The binder, a nanobody, covers a patch of largely nonpolar strands, bordered by helices and loops, on the putative regulatory protein J6B51_00235 from Clostridia. Every structure and binding effect here comes from computation, and none has been measured.

The target, possibly one domain of the protein, is: MKLVNIGYGNSIAENRIVAVVSPDSSPVKRIISDAKEKGLLIDATYGRKTKSVIVTDSTHVVLSAVSPETISGRVNENIGE

The starting nanobody is: DVQLQESGGGLVQAGGSLRLSCAASGSPLTRFFVGWWRQAPGKEREFVARILPGGSTKLADSVKGRFTISIDSAENTLALQMNRLKPEDTAVYYCFAARRDFYWGQGTQVTVSS

Modelled complex:
């Protein structure tokens, strides 16, 4: 099982990841607010500015203070199979 | 920016097959997180399938063994092959592409009659 580092000693299983995006746009802000209302929002920023929004296959949404470019690069690293 | 257009939906008998297509313009889909979600009347959106930028695929448990997701990089289209369709697969199917922002298509209706 490949783990993707999302900051502050936290990791997320790659197979759970649907998308990694920025919090800056209205569609993504709506995704965040919907997840929060349903109790499906996981805040892994530890009080720092949110830089990434990770959409998962279970409909949970994970917030990270690591940039979407960095997380996406980690998703691509060592992709052998 | 990327613009997405779904096609291929329709009415099909249970046990039948459909192939959905999602044509993209603006950027190569291979650089994006891409996939399909669906929404049945009166229900929340449900994950169906996705491809990571590195090519790794994931399908929802409810469609494993019946659906296949793929990208045709030459035509820059995302496809969802749906076999052995069941009435519970009836929904509007949306393709998505994500890289910094999240883009949706307008949706295509799939109706599976018993």
């Amino acid at each position: 099982m490949k783990l993707v580092n999302i900051g502050y000693g936290n990791s997320i299983a790659e197979n759970r990841i649907v998308a990694v995006v920025s919090p800056d746009s209205s569609p993504v802000k709506r995704i965040i607010s919907d997840a929060k209302e349903k109790g499906l929002l996981i805040d892994a920023t530890y009080g720092r500015k949110t830089k990434s929004v990770i959409v998962t296959d279970s409909t949970h949404v994970v917030l990270s203070a690591v940039s979407p470019e960095t997380i996406s690069g980690r998703v691509n690293e060592n992709i052998g199979e | 920016d990327v613009q997405l257009q779904e096609s291929g939906g329709g009415l099909v008998q249970a046990g039948g097959s459909l192939r959905l297509s999602c044509a993209a313009s603006g950027s190569p889909l291979t650089r994006f997180f891409v996939g399909w979600w669906r929404q049945a009347p009166g229900k929340e959106r449900e994950f169906v399938a996705r491809i990571l930028p590195g090519g790794s695929t994931k399908l929802a448990d409810s469609v494993k063994g019946r659906f296949t997701i793929s990208i045709d990089s030459a035509e820059n289209t995302l496809a969802l092959q749906m076999n052995r369709l069941k009435p519970e697969d009836t929904a509007v199917y949306y393709c998505f592409a994500a890289r910094r922002d999240f883009y949706w298509g307008q949706g295509t209706q799939v109706t599976v009659s018993s």

Numbering runs sequentially along each chain, without an antibody scheme. Each round makes replacements in the binder and is compared with the working design, the best so far.

Does the variant with R to I at position 50 and R to L at position 100 hold the target more tightly? Seemingly not; its predicted grip loosens sharply. The binder's R50, in CDR2, hydrogen-bonds to the target backbone at E14 and I17, while R100, in CDR3, forms a salt bridge with target E69. Nonpolar side chains can do neither. The variant finds no reliable placement, and either replacement could be responsible.

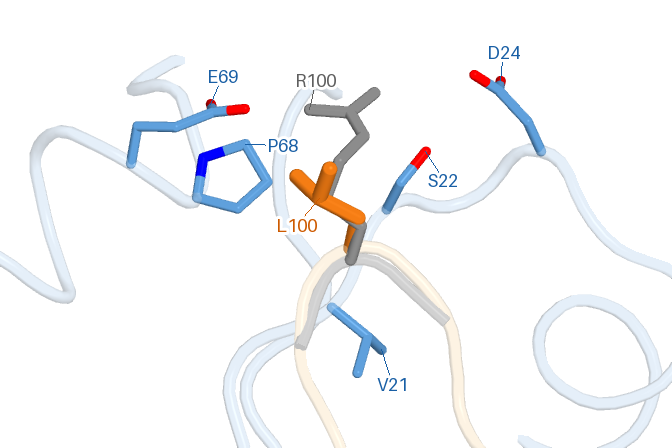
R to L at position 100, with the old side chain gray, the new one orange, and target residues including S22 and E69 blue. The close-ups each come from a single predicted structure, whose polar contacts are dashed; the text counts only contacts that most of the models share.

After F to Y at position 102, is binding more or less avid? More avid, the prediction suggests. This CDR3 ring keeps its contacts with target A19, V21 and I31 and now reaches V55, as does the binder's framework residue W37. The slightly longer side chain probably fills this nonpolar patch better. Y102 joins the working design.

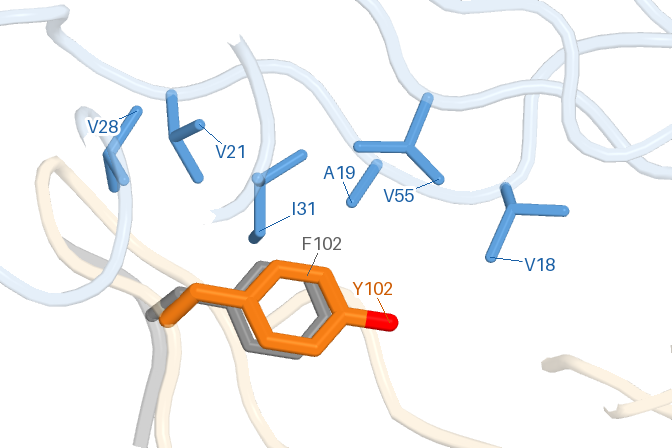
F to Y at position 102, near target A19, V21, I31 and V55.

Would F to V at position 33, with Y to M at position 102, strengthen the grip? No, it is predicted to weaken it greatly. The binder's F33, in CDR1, lies against target V18, A19 and V20. Both replacements remove broad rings from the strand surface, and no dependable pose emerges, though their effects cannot be separated.

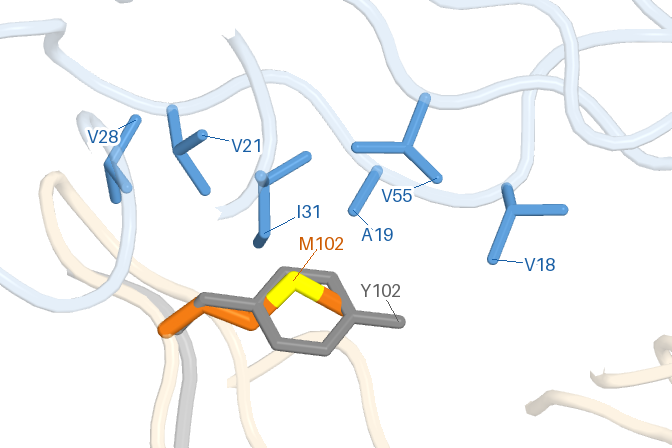
Y to M at position 102, near target A19, V21, I31 and V55.

Is F to E at position 33 worth synthesizing for tighter binding? No, it is expected to bind worse. Of the ring's partners, glutamate keeps only target A19, and a charge probably suits this nonpolar spot poorly. In CDR2, the binder's L52 also loses target E14 and V75, and G54 loses its backbone hydrogen bond to target N76.

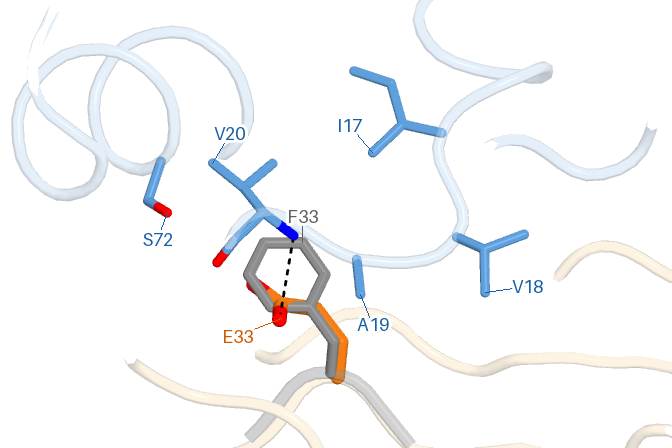
F to E at position 33, beside target V18, A19 and V20.

Does R to Q at position 50, with K to F at position 58, sacrifice binding strength? Yes, a great deal in the prediction, with no trustworthy pose. The binder's K58 hydrogen-bonds to the backbone of target N15 and pairs with target D57, although it lies near the like-charged target R16. Phenylalanine cannot make those bonds, and shortening R50 may compound the loss.

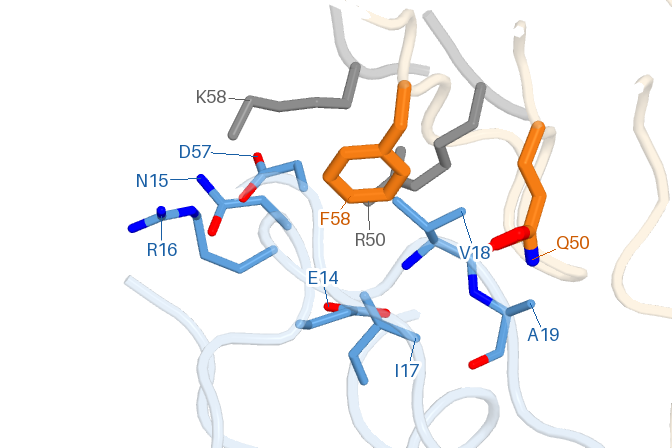
R to Q at position 50 and K to F at position 58, near target E14, N15, I17 and D57.

Does the variant with F to L at position 96 hold on more tightly? Seemingly not; its modelled grip is far looser. The binder's F96, in CDR3, rests against target V18. Leucine is also nonpolar, yet the complex no longer settles convincingly, suggesting that the ring's size or shape matters.

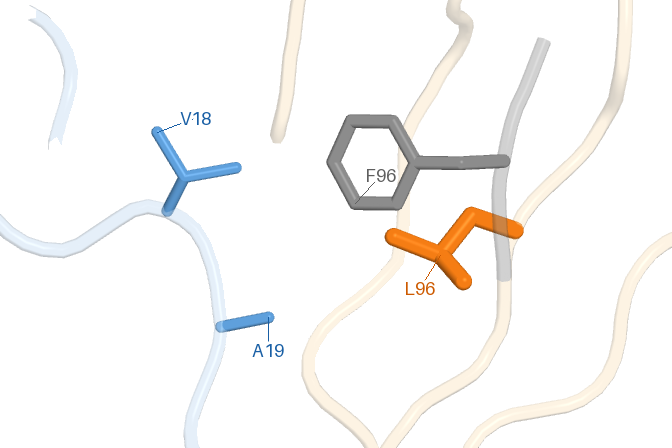
F to L at position 96, beside target V18 and A19.

After F to E at position 96 and R to L at position 100, is binding more or less avid? Much less avid, by prediction, and the placement is uncertain. A charge replaces the ring beside target V18, and the partner of target E69 disappears. Given the previous round, losing F96 could be enough to explain this.

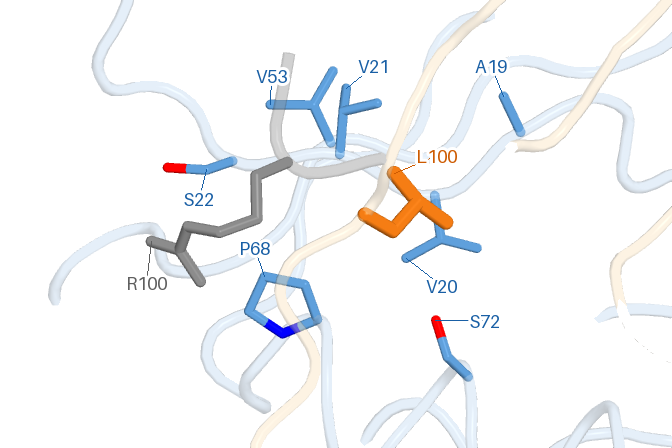
R to L at position 100, with the variant laid onto the earlier design's pose, near target V21, S22 and P68.

Would F to H at position 33 strengthen the grip? No, the computed grip is much weaker. Histidine still touches target A19 and V20 but loses V18. Its smaller, more polar ring may cover the strand less well, though the contacts do not explain why it fares worse than glutamate.

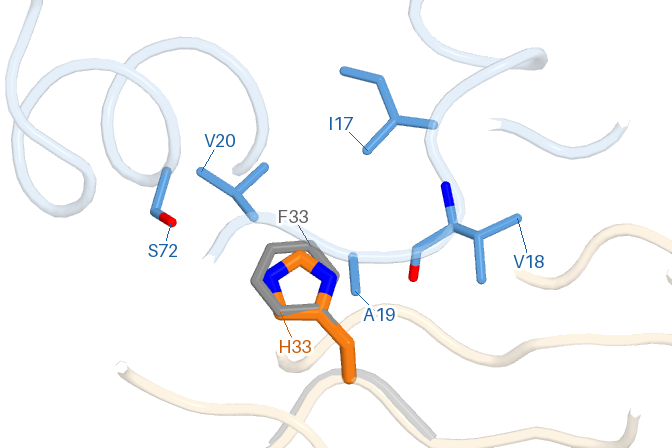
F to H at position 33, beside target V18, A19 and V20.

Is Y to E at position 102 worth making for tighter binding? No, it is predicted to bind far worse, without a credible pose. Tyrosine sits among target A19, V21, I31 and V55, where a carboxylate would probably shed water without finding a polar partner.

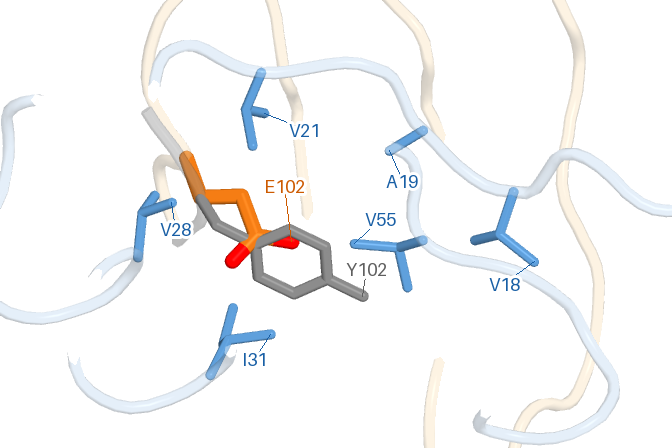
Y to E at position 102, near target A19, V21, I31 and V55.

Does F to I at position 33 sacrifice binding strength? Yes, the predicted loss is large, and the binder's placement becomes unclear. Isoleucine is nonpolar but branched, so it probably cannot lie across target V18, A19 and V20 as a flat ring does.

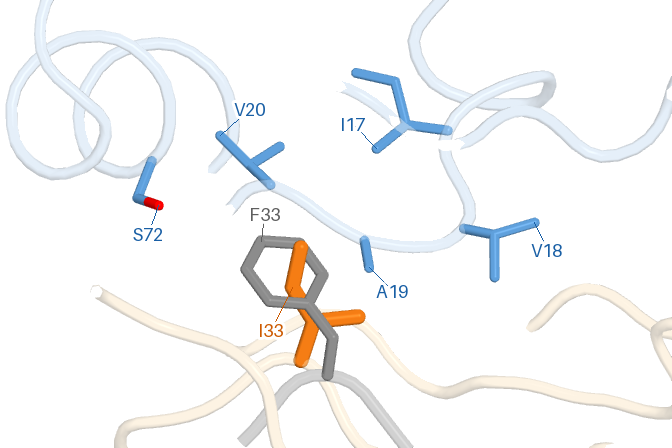
F to I at position 33, beside target V18, A19 and V20.

Does the variant with R to M at position 100 hold on more tightly? Seemingly not; its predicted grip stays similar. The backbone hydrogen bond to target S22 survives, and methionine trades the salt bridge for close contact with target P68 and E69. The charge therefore looks dispensable if something compensates. The working design keeps R100.

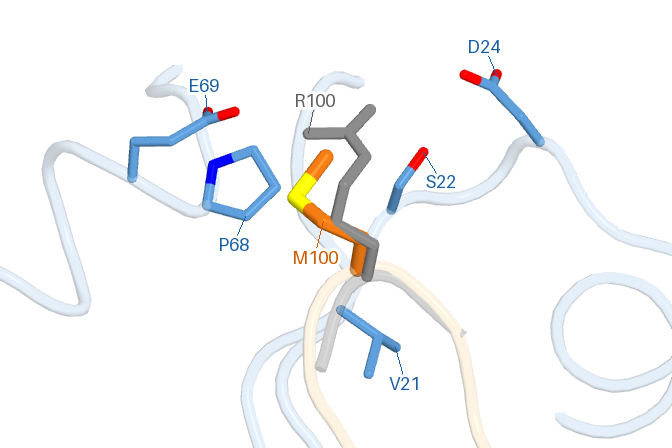
R to M at position 100, near target S22, P68 and E69.

After G to D at position 54 and R to E at position 99, is binding more or less avid? Less avid, the modelling suggests. The binder's D54 keeps the backbone bond to target N76 but brings negative charge near target E14. Position 99 only grazes the target strand, before and after. Repulsion is plausible, but neither replacement is tested alone.

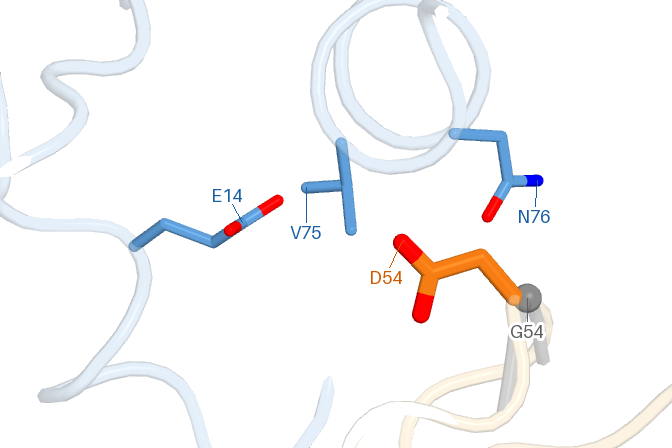
G to D at position 54, near target E14, V75 and N76.

Would A to F at position 98 strengthen the grip? No, it is expected to weaken it severely, leaving no reliable pose. This CDR3 alanine just brushes target A19 and V21. There may be no room for a ring here, or it may distort the loop.

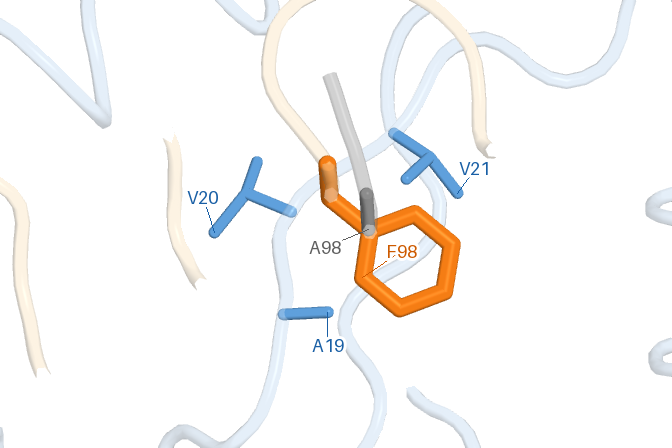
A to F at position 98, beside target A19, V20 and V21.

Is F to Y at position 33, with Y to W at position 102, worth synthesizing for tighter binding? Likely yes; predicted binding improves. The binder's Y33 gives up target V18, keeps A19 and V20, and hydrogen-bonds to S72. W102 covers target A19, I31 and V55 but loses V21. The binder's K58 also no longer sits close to target R16. The new bond or the broader ring could help, but neither is isolated. Both replacements enter the working design.

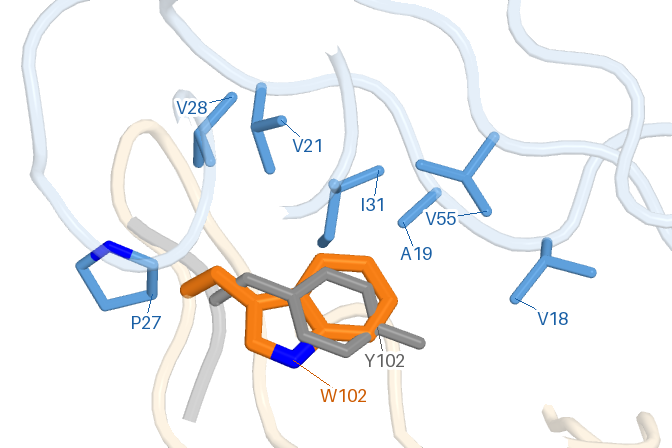
Y to W at position 102, near target A19, I31 and V55.

Does Y to I at position 33, with L to M at position 52, sacrifice binding strength? Yes, heavily, according to the prediction. The binder's I33 touches only target A19, losing V20 and the S72 bond. M52 keeps target V75 but loses E14, whose backbone also slips from the binder's R50. Isoleucine's earlier showing makes position 33 the likelier cause.

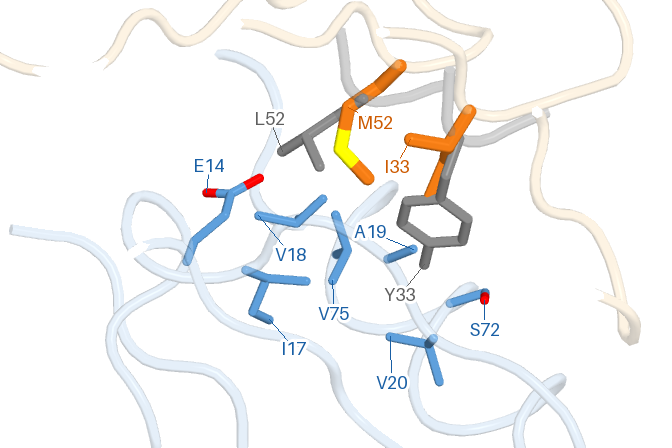
Y to I at position 33 and L to M at position 52, near target E14, A19, S72 and V75.

Does the variant with R to Q at position 50 hold on more tightly? Seemingly not; its computed grip loosens greatly. Glutamine bonds to the target backbone at V18 instead of E14 and I17, and the binder's L52 loses target E14. New contacts elsewhere do not compensate. Arginine's reach and multiple hydrogen-bond donors appear important.

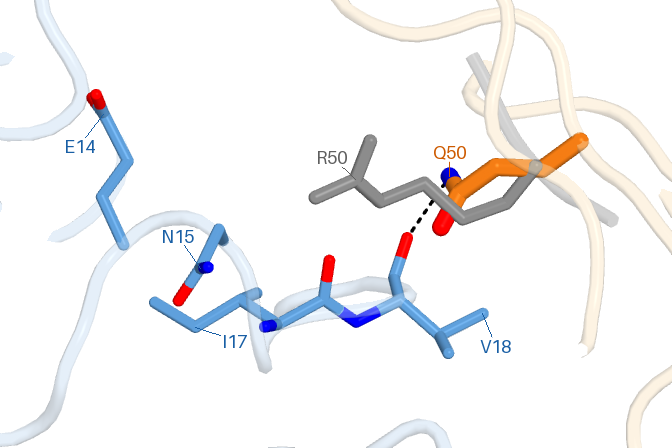
R to Q at position 50, near target E14, I17 and V18.

After Y to V at position 33 and R to Q at position 50, is binding more or less avid? Far less avid in the model, with no convincing placement. Valine removes the ring that meets target A19, V20 and S72, and glutamine at 50 is already predicted to be costly alone.

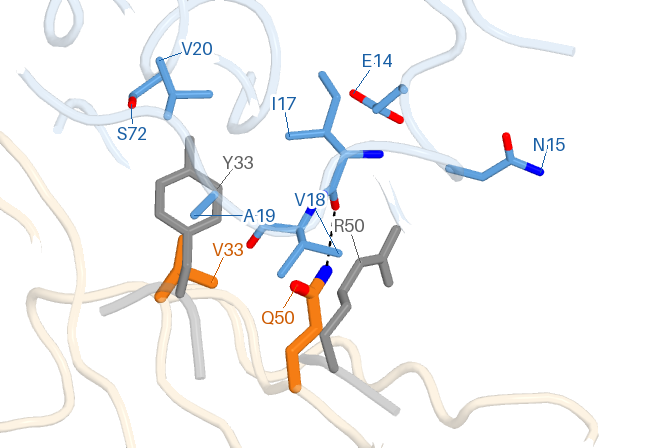
Y to V at position 33 and R to Q at position 50, near target E14, I17, A19 and S72.

Would Y to W at position 33, with R to S at position 100, strengthen the grip? No, the predicted grip weakens greatly. The binder's W33 spreads across target I17 through V20, S72 and V75 but loses the hydrogen bond. S100 keeps its backbone bond to target S22 while offering nothing to replace the E69 salt bridge. Either could be at fault, and wider contact does not rescue the pair.

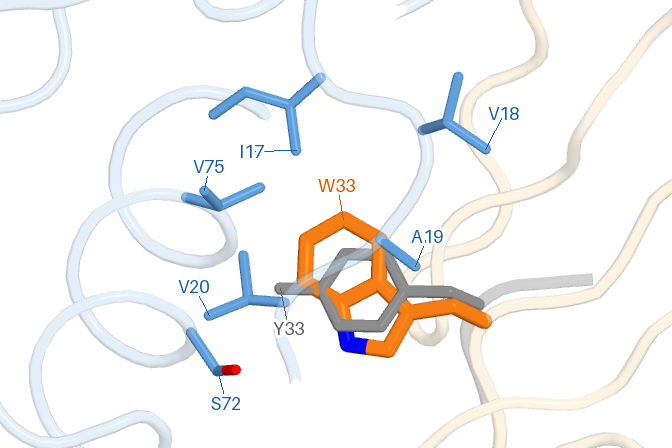
Y to W at position 33, near target V18, A19, V20, S72 and V75.

The best design overall carries Y33 and W102. It is predicted to bind far better than the start, with a confidently modelled interface.

Its sequence is: DVQLQESGGGLVQAGGSLRLSCAASGSPLTRFYVGWWRQAPGKEREFVARILPGGSTKLADSVKGRFTISIDSAENTLALQMNRLKPEDTAVYYCFAARRDWYWGQGTQVTVSS

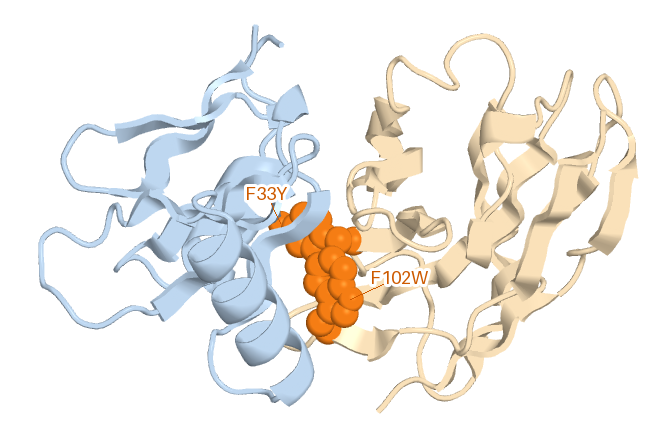
The final complex, with the target pale blue, the binder pale orange, and side chains differing from the start as orange spheres.

What does this target want from a binder? The predictions favor aromatic cover for its nonpolar surface: tyrosine or phenylalanine at binder position 33 over target A19 and V20, phenylalanine at 96 against V18, and tryptophan or tyrosine at 102 against A19, I31 and V55. They favor arginine at 50 to reach the target backbone. Position 100 bonds to target S22 through its backbone and accepts arginine or methionine. The binder's L52 and K58 stay, though neither is varied alone, and its framework residues W37, E44 and F47 make contacts that go untested.

The predictions argue against negative charge or smaller side chains at the aromatic positions, against bulk at 98, against shortening R50 and, more tentatively, against an acidic side chain near target E14.